The chemical problem at this site on a cold-shock protein from Pseudomonadota is that exposed aromatic rings sit beside lysines and arginines. An antibody Fv has to cover the rings while leaving those positive charges either solvated or paired with polar partners.

Target sequence: MFAGIEPEPVIEEEPVDQQPQSDKPVGANNGVVKWFSTDKGYGFIQDDDGSEVFVHFRSIVGEGRRILREGQNVTFDVVTSDKGPQADNVRGA

Starting Fv: VH: EVQLQQSGAELVKPGASVKLSCKASGYTFTDSEMHWVKQRPGQGLEWIGLIYPEFGATYYNEKFKTRATLTVDKSSSTAYMQLSSLTSEDSAVYYCARERFSSTNFYFDVWGTGTTVTVSS VL: QIVLTQSPALMAASPGEKVTITCSVSSSVSGSFLHWYQQKSETSPKPWIYGASNLASGVPIRFSGSGSGTSYSLTISSLEAEDAATYYCQQTGYLPLTFGGGTKLEIK

Modelled complex:
């Protein structure tokens, strides 16, 4: 069983807690979700500065299983690692 | 059979560094997250961090962020953890553990054999 | 960070008795991110119950898990000698990932 089981659609059947909620300040970076795999729980954000930033579902503000949609506007913080930029404190904009 | 084989015991002095290895077999190495966990004698399990082998992306527990470095070698299906500036508090068994990519399962389904690190002067 | 508090820390029970251990979570966690591991002396932890209530492969049906939100439990319906071990709960939903302090179960 490899592919996402959901037909194309993961459409309107979104998890309840997709909206980020946090006590942290809104992140300084803006971007657009390039893609996000709901099966694997990660994806990439296209930062407005041109870079691509890795995002894991655990870094999205909210409860339960957090997901993003392709084309969604987001705010976030960037944490630099040996392998490049990674997102934290990710919120829908 | 999925297995995570860890390197042998380490005896090191305070202030030194150690690099532990975790060789994966029986599955496609880049299809799962790799986690590292510390267990001191008489204490519970403490999460150190994770790495995504495909992209090398890492997330660390703040307690270890300045001293731990997680890496992988995809060609040998091996994950590594380097821990620097060792103190007696670092004497522990260190485990690697796999978290499967799954729409419903985000638990550690396979644990490594463990590596005992002893820090003594 | 989310703190998991297990109770009791240490217990002993006789074969055939019902055993329940609990995991109290400082902030609500979806059950799909709450897991249990069994660890015997000098060995690696083993997955035991995942997603609050699902038995891992090879786990006897006398084990069950339940709970939601901030309160979870692992139950052994009729204790057997081989169940002597330390049991840890874990949450994997939020960074940093955290474990409970463990419950050491001994046979009288």
């Amino acid at each position: 069983m490899f592919a996402g089981i959901e037909p194309e659609p993961v459409i309107e059947e979104e998890p309840v807690d997709q909206q980020p909620q946090s006590d942290k300040p809104v992140g300084a970076n803006n971007g657009v979700v390039k893609w996000f795999s709901t099966d694997k729980g990660y994806g990439f954000i296209q930062d407005d500065d041109g870079s691509e930033v890795f995002v894991h579902f655990r870094s999205i503000v909210g409860e339960g299983r957090r997901i993003l949609r392709e084309g969604q506007n987001v705010t976030f913080d960037v944490v630099t690692s040996d392998k490049g930029p990674q997102a934290d404190n990710v919120r829908g904009a | 059979e999925v297995q995570l084989q860890q390197s042998g015991a380490e005896l090191v002095k305070p202030g030194a560094s150690v690099k532990l290895s975790c060789k994966a077999s029986g599955y496609t190495f880049t299809d799962s997250e790799m986690h590292w966990v510390k267990q001191r004698p008489g204490q519970g399990l403490e999460w150190i961090g994770l790495i995504y082998p495909e992209f090398g992306a890492t997330y660390y527990n703040e307690k270890f962020k300045t001293r731990a470095t997680l890496t992988v070698d995809k060609s040998s299906s091996t994950a590594y953890m380097q821990l620097s500036s060792l103190t007696s508090e670092d004497s522990a068994v260190y485990y690697c553990a796999r978290e499967r990519f799954s729409s419903t399962n985000f638990y550690f389904d396979v644990w490594g054999t463990g590596t005992t690190v002893t820090v003594s002067s | 960070q989310i703190v998991l508090t297990q109770s009791p820390a240490l217990m002993a029970a006789s074969p055939g008795e019902k055993v329940t251990i609990t995991c109290s979570v400082s902030s609500s966690v979806s059950g799909s991110f709450l897991h249990w591991y069994q660890q015997k002396s000098e060995t690696s932890p083993k997955p035991w119950i995942y997603g609050a209530s699902n038995l891992a492969s090879g786990v006897p049906i006398r084990f069950s898990g339940s709970g939601s939100g901030t309160s979870y439990s692992l139950t052994i319906s009729s204790l057997e000698a081989e169940d002597a071990a330390t049991y840890y709960c874990q949450q994997t939903g939020y960074l940093p990932l955290t474990f409970g302090g463990g419950t050491k179960l001994e046979i009288k």

Numbering runs sequentially along each chain. All structures and binding outcomes here are predicted, not measured.

## Mutant 1: heavy A57I

Heavy A57I leaves predicted binding about the same. In CDR-H2, alanine rests against target Phe54, and isoleucine also reaches target Lys83. However, the pose shifts, and target Gln86 trades a hydrogen bond with the heavy Thr58 backbone for one with heavy Tyr59. Gains and losses may cancel, and the starting Fv remains the current lead.

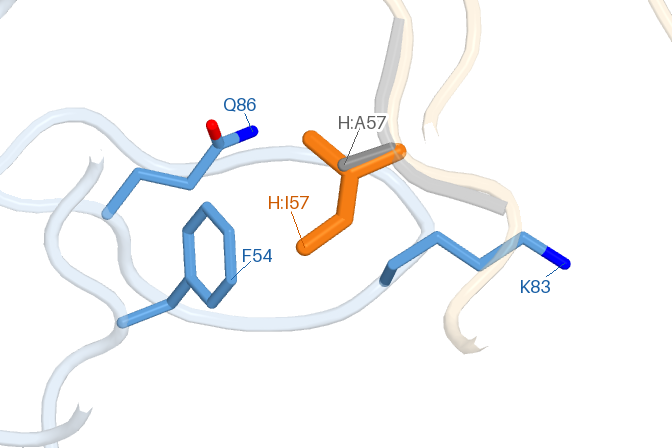
Heavy A57I near target Phe54, Lys83 and Gln86, with the old side chain gray, the new one orange and target residues blue. Here and below, any dashes link polar atoms that lie close in one sampled model; only those that persist from model to model count as bonds in the text.

## Mutant 2: heavy Y59R, light G93K

With heavy Y59R and light G93K, predicted binding is much weaker. Heavy Tyr59 in CDR-H2 normally covers target Phe54 and His56, while the light Gly93 backbone in CDR-L3 hydrogen-bonds to target Arg66. The mutant cannot be placed reliably. Losing a ring and adding positive charge near a basic surface are both plausible causes, and neither mutation is kept.

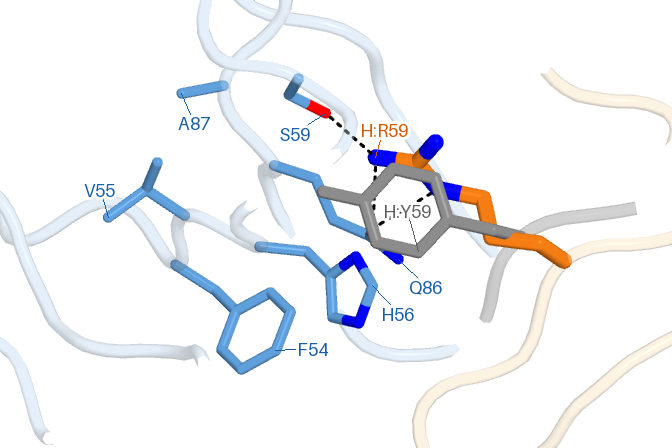
Heavy Y59R with target Phe54, His56, Ser59 and Gln86.

## Mutant 3: light F33L

Light F33L is predicted to bind about as tightly as the current lead. This CDR-L1 phenylalanine touches target Phe57, Gly64 and Arg65, whereas leucine reaches only Gly64. The ring seems dispensable here, though a new contact between heavy Phe101 and target Asp39 may compensate. Phenylalanine stays.

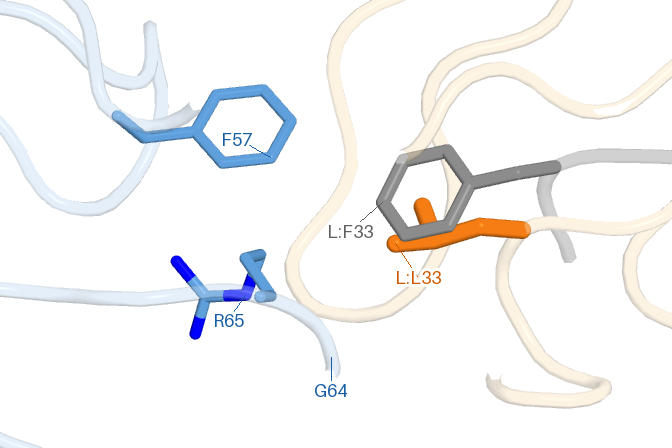
Light F33L beside target Phe57, Gly64 and Arg65.

## Mutant 4: heavy E33W

Heavy E33W is predicted to destabilize the complex severely and is dropped. The CDR-H1 glutamate hydrogen-bonds to target His56 and forms a salt bridge with target Arg58. With tryptophan, no trustworthy binding mode emerges, probably because a bulky neutral ring cannot replace the carboxylate in this polar spot.

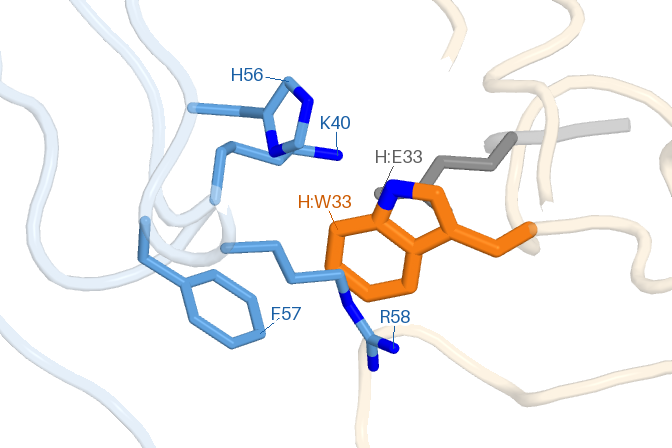
Heavy E33W among target Lys40, His56, Phe57 and Arg58.

## Mutant 5: heavy G56Q, light L95W

Together, heavy G56Q and light L95W are expected to enhance affinity, and this mutant becomes the current lead. In CDR-H2, glutamine lies against target Lys83, which glycine only grazed. In CDR-L3, tryptophan keeps leucine's contact with target Arg58, extends to His56 and hydrogen-bonds to Ser59. An indole offers both a broad face and an NH donor, which may suit this partly polar patch, but the gain belongs to the pair.

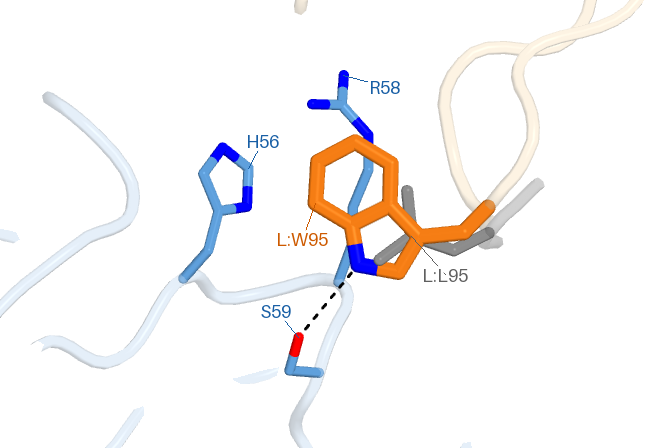
Light L95W with target His56, Arg58 and Ser59.

## Mutant 6: heavy F101W, light G93K

The combination of heavy F101W and light G93K is predicted to bind far more weakly and is discarded. In CDR-H3, tryptophan retains phenylalanine's contact with target Lys40 and adds Tyr42. Light Lys93 preserves the backbone bond to target Arg66 and gains a salt bridge with Glu63. These apparent gains do not explain the result, although the pose shifts and light Tyr94 loses its hydrogen bond to the target Gly62 backbone.

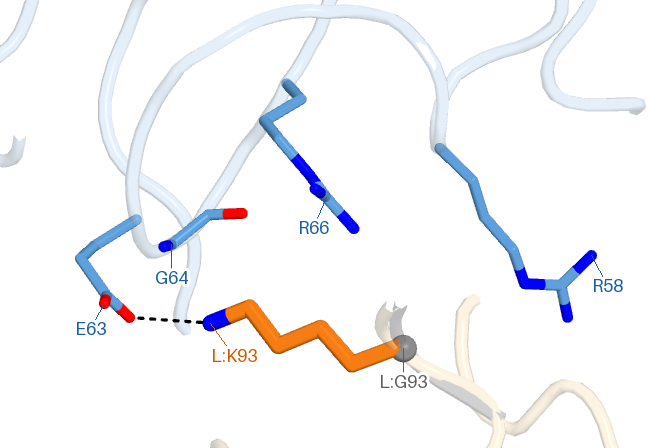
Light G93K near target Arg58, Glu63 and Arg66, with the old binder overlaid on the new pose.

## Mutant 7: heavy Y52R

Heavy Y52R is expected to reduce affinity sharply, so the current lead stands. The CDR-H2 tyrosine sits against target Tyr42 and Phe54, while the arginine version has no dependable pose. A charged group may be poorly accommodated on these rings, especially with target Lys40 nearby.

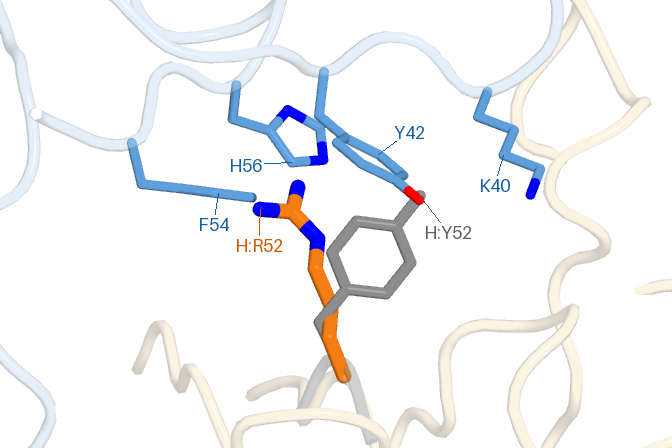
Heavy Y52R overlaid on the earlier pose, with target Lys40, Tyr42, Phe54 and His56.

## Mutant 8: heavy Y59Q, light W95D

Predicted binding is far weaker with heavy Y59Q and light W95D, and neither is retained. The original rings flank target His56, with heavy Tyr59 also covering target Phe54 and light Trp95 engaging target Arg58 and Ser59. The new contacts are too uncertain to read. Aspartate might seem a natural partner for arginine, but the loss of aromatic surface probably outweighs any attraction.

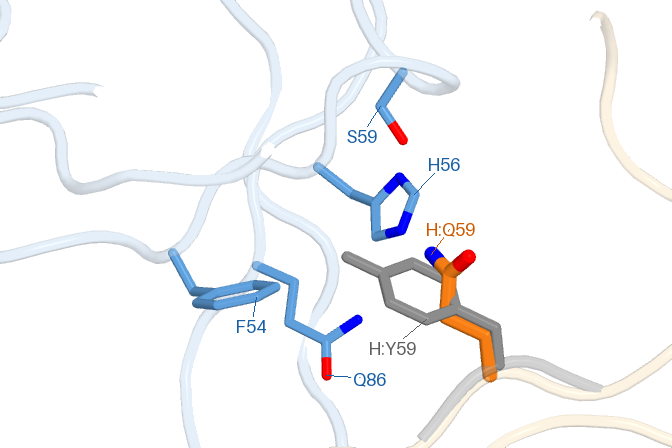
Heavy Y59Q on the earlier pose, with target Phe54, His56, Ser59 and Gln86.

## Mutant 9: heavy Y52V

Heavy Y52V is predicted to bind much more tightly and becomes the current lead. Valine touches target Tyr42 and Phe54 just as tyrosine does. The additions appear in CDR-H3, where heavy Phe101 now meets target Tyr42 and heavy Ser102 forms a backbone-to-backbone hydrogen bond with target Asp39. A compact nonpolar residue may let that loop settle closer, which long, charged arginine presumably would not.

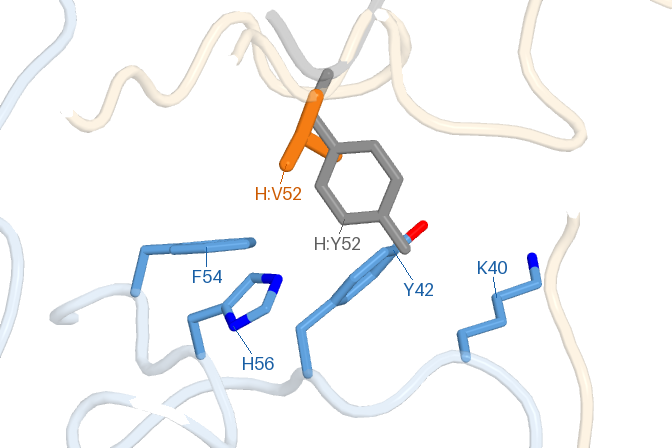
Heavy Y52V beside target Lys40, Tyr42, Phe54 and His56.

## Mutant 10: heavy S102A, light L97P

Heavy S102A with light L97P is predicted to destabilize the complex greatly and is set aside. Heavy Ser102 bonds to target Asp39 and light Leu97 in CDR-L3 touches target Arg58, but neither replacement holds a consistent contact. The pose moves, and light Thr92 loses its backbone bond to target Arg58. Proline could be distorting CDR-L3, though the two effects cannot be separated.

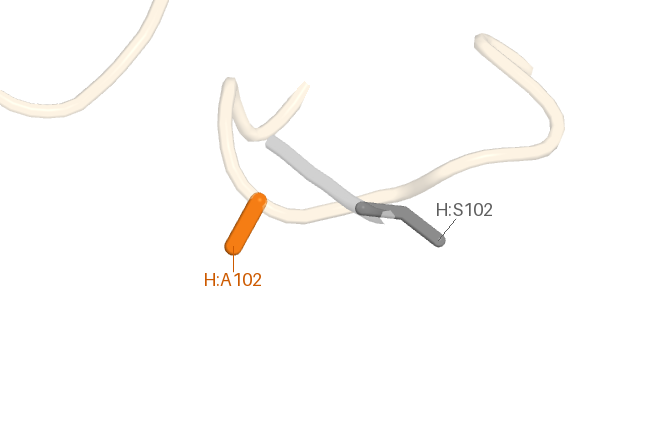
Heavy S102A with the old binder overlaid on the new pose and no target residue near enough to draw.

## Mutant 11: heavy Q56G, heavy A57I

Expected affinity is essentially unchanged by heavy Q56G and A57I, so neither is adopted. Glycine gives up most of the contact with target Lys83, while isoleucine keeps target Phe54 and adds Gln86. Heavy Val52 loses touch with target Phe54. Heavy Gln56 may therefore be nonessential, unless isoleucine is masking its loss.

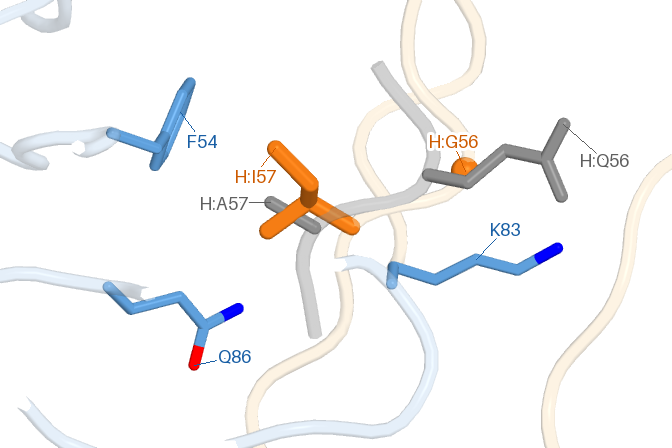
Heavy Q56G and A57I with target Phe54, Lys83 and Gln86.

## Mutant 12: heavy S103I

Heavy S103I makes little difference to predicted binding, and serine is retained. The hydrogen bond from this CDR-H3 position to target Arg65 uses the backbone and survives the swap. Isoleucine also touches target Asp39, but a hydrocarbon against a charged residue probably earns little.

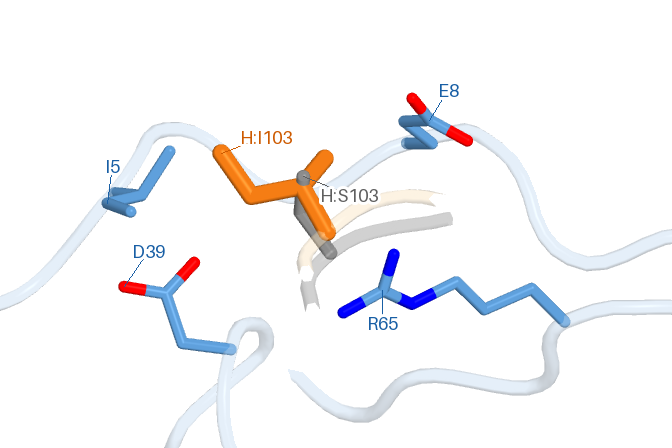
Heavy S103I near target Asp39 and Arg65, with the old binder overlaid on the new pose.

## Mutant 13: heavy L50K, light G93D

Heavy L50K plus light G93D gives much weaker predicted binding and goes no further. Heavy Leu50 in CDR-H2 only brushes target Arg58, and light Gly93 bonds through its backbone to target Arg66. No convincing complex emerges for the mutant. Lysine may repel target Arg58, or CDR-L3 may need glycine's conformational freedom more than a complementary charge.

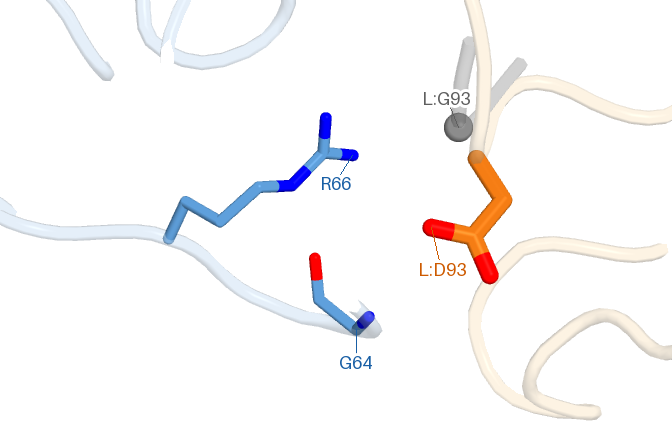
Light G93D on the earlier pose, with target Gly64 and Arg66.

## Mutant 14: heavy L50F, light T92V

Heavy L50F and light T92V are expected to reduce affinity substantially, leaving the current lead in place. Phenylalanine reaches target His56, where leucine only skims Arg58, and valine in CDR-L3 keeps threonine's backbone bond to target Arg58. However, the CDR-H3 contacts with target Tyr42 and Asp39 that arrived with heavy Y52V disappear. That loss may explain the result, but either mutation could cause it.

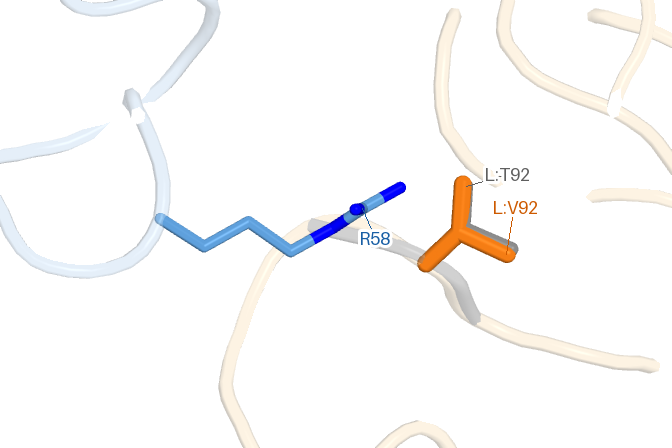
Light T92V beside target Arg58, with the old binder overlaid on the new pose.

## Mutant 15: heavy A57I, heavy Y59L

The mutant carrying heavy A57I and Y59L is predicted to bind far more weakly and is rejected. Both original residues touch target Phe54, with tyrosine also covering His56, and the mutant's placement is unresolved. Since heavy A57I is tolerated in mutants 1 and 11, suspicion falls on leucine, which lacks tyrosine's flat ring.

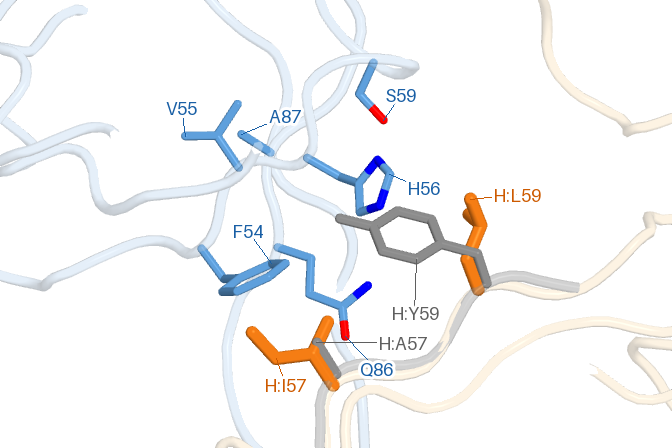
Heavy A57I and Y59L on the earlier pose, with target Phe54, His56 and Gln86.

## Mutant 16: heavy Y59L, light G93Q

Pairing heavy Y59L with light G93Q makes predicted binding much weaker, and neither is carried forward. The mutations replace the ring over target Phe54 and His56 and the glycine bonded to target Arg66. Without a credible pose, lost packing and backbone strain both remain possible explanations.

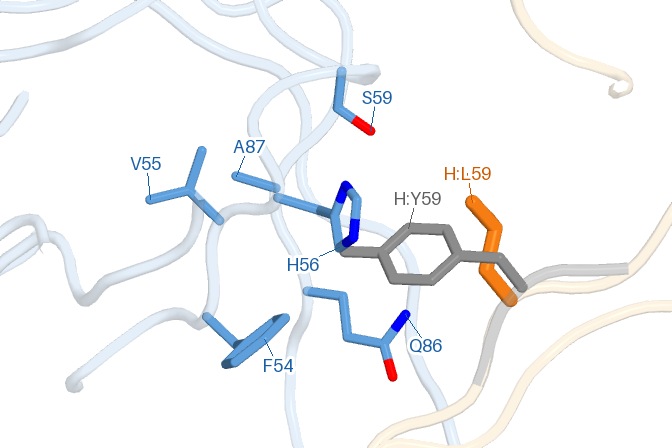
Heavy Y59L on the earlier pose, with target Phe54, His56, Ser59 and Gln86.

## What this target wants

The best design overall is mutant 9, which carries heavy Y52V, heavy G56Q and light L95W. It is confidently modelled and predicted to bind much more tightly than the starting Fv.

Final Fv: VH: EVQLQQSGAELVKPGASVKLSCKASGYTFTDSEMHWVKQRPGQGLEWIGLIVPEFQATYYNEKFKTRATLTVDKSSSTAYMQLSSLTSEDSAVYYCARERFSSTNFYFDVWGTGTTVTVSS VL: QIVLTQSPALMAASPGEKVTITCSVSSSVSGSFLHWYQQKSETSPKPWIYGASNLASGVPIRFSGSGSGTSYSLTISSLEAEDAATYYCQQTGYWPLTFGGGTKLEIK

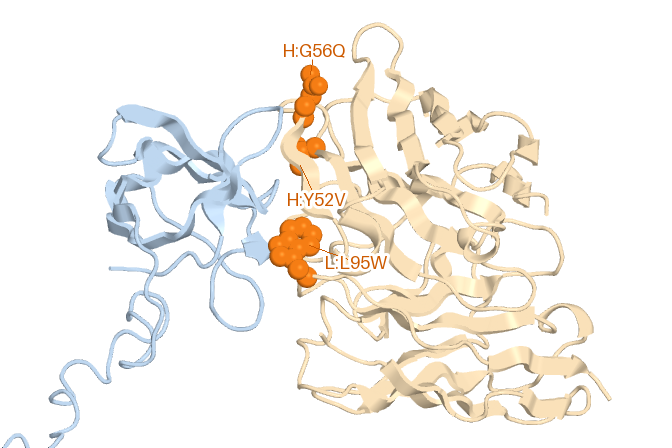
The final complex, with the target pale blue, the binder pale orange and side chains that differ from the start as orange spheres.

The predictions favor nonpolar cover from CDR-H2 over the target's aromatic face. That means compact heavy Val52 on target Tyr42 and Phe54, heavy Phe55 reaching across to target Trp35 and Phe44, and aromatic heavy Tyr59 on target Phe54 and His56. Around target His56 and Arg58, they favor the acidic heavy Glu33 and Glu99 alongside the broad light Trp95 and nonpolar light Leu97. Heavy Phe101 and Phe106 add packing, while backbone bonds from heavy Ser102 and Ser103 and light Thr92 and Gly93 suggest that loop shape matters too.

They argue against tryptophan at heavy 33 and arginine at heavy 52. Replacing heavy Leu50, heavy Tyr59 or light Gly93, or putting proline at light 97, also looks risky, although that evidence comes only from paired mutations. Heavy 57, heavy 103 and light 33 tolerate the aliphatic replacements tried, with no predicted gain.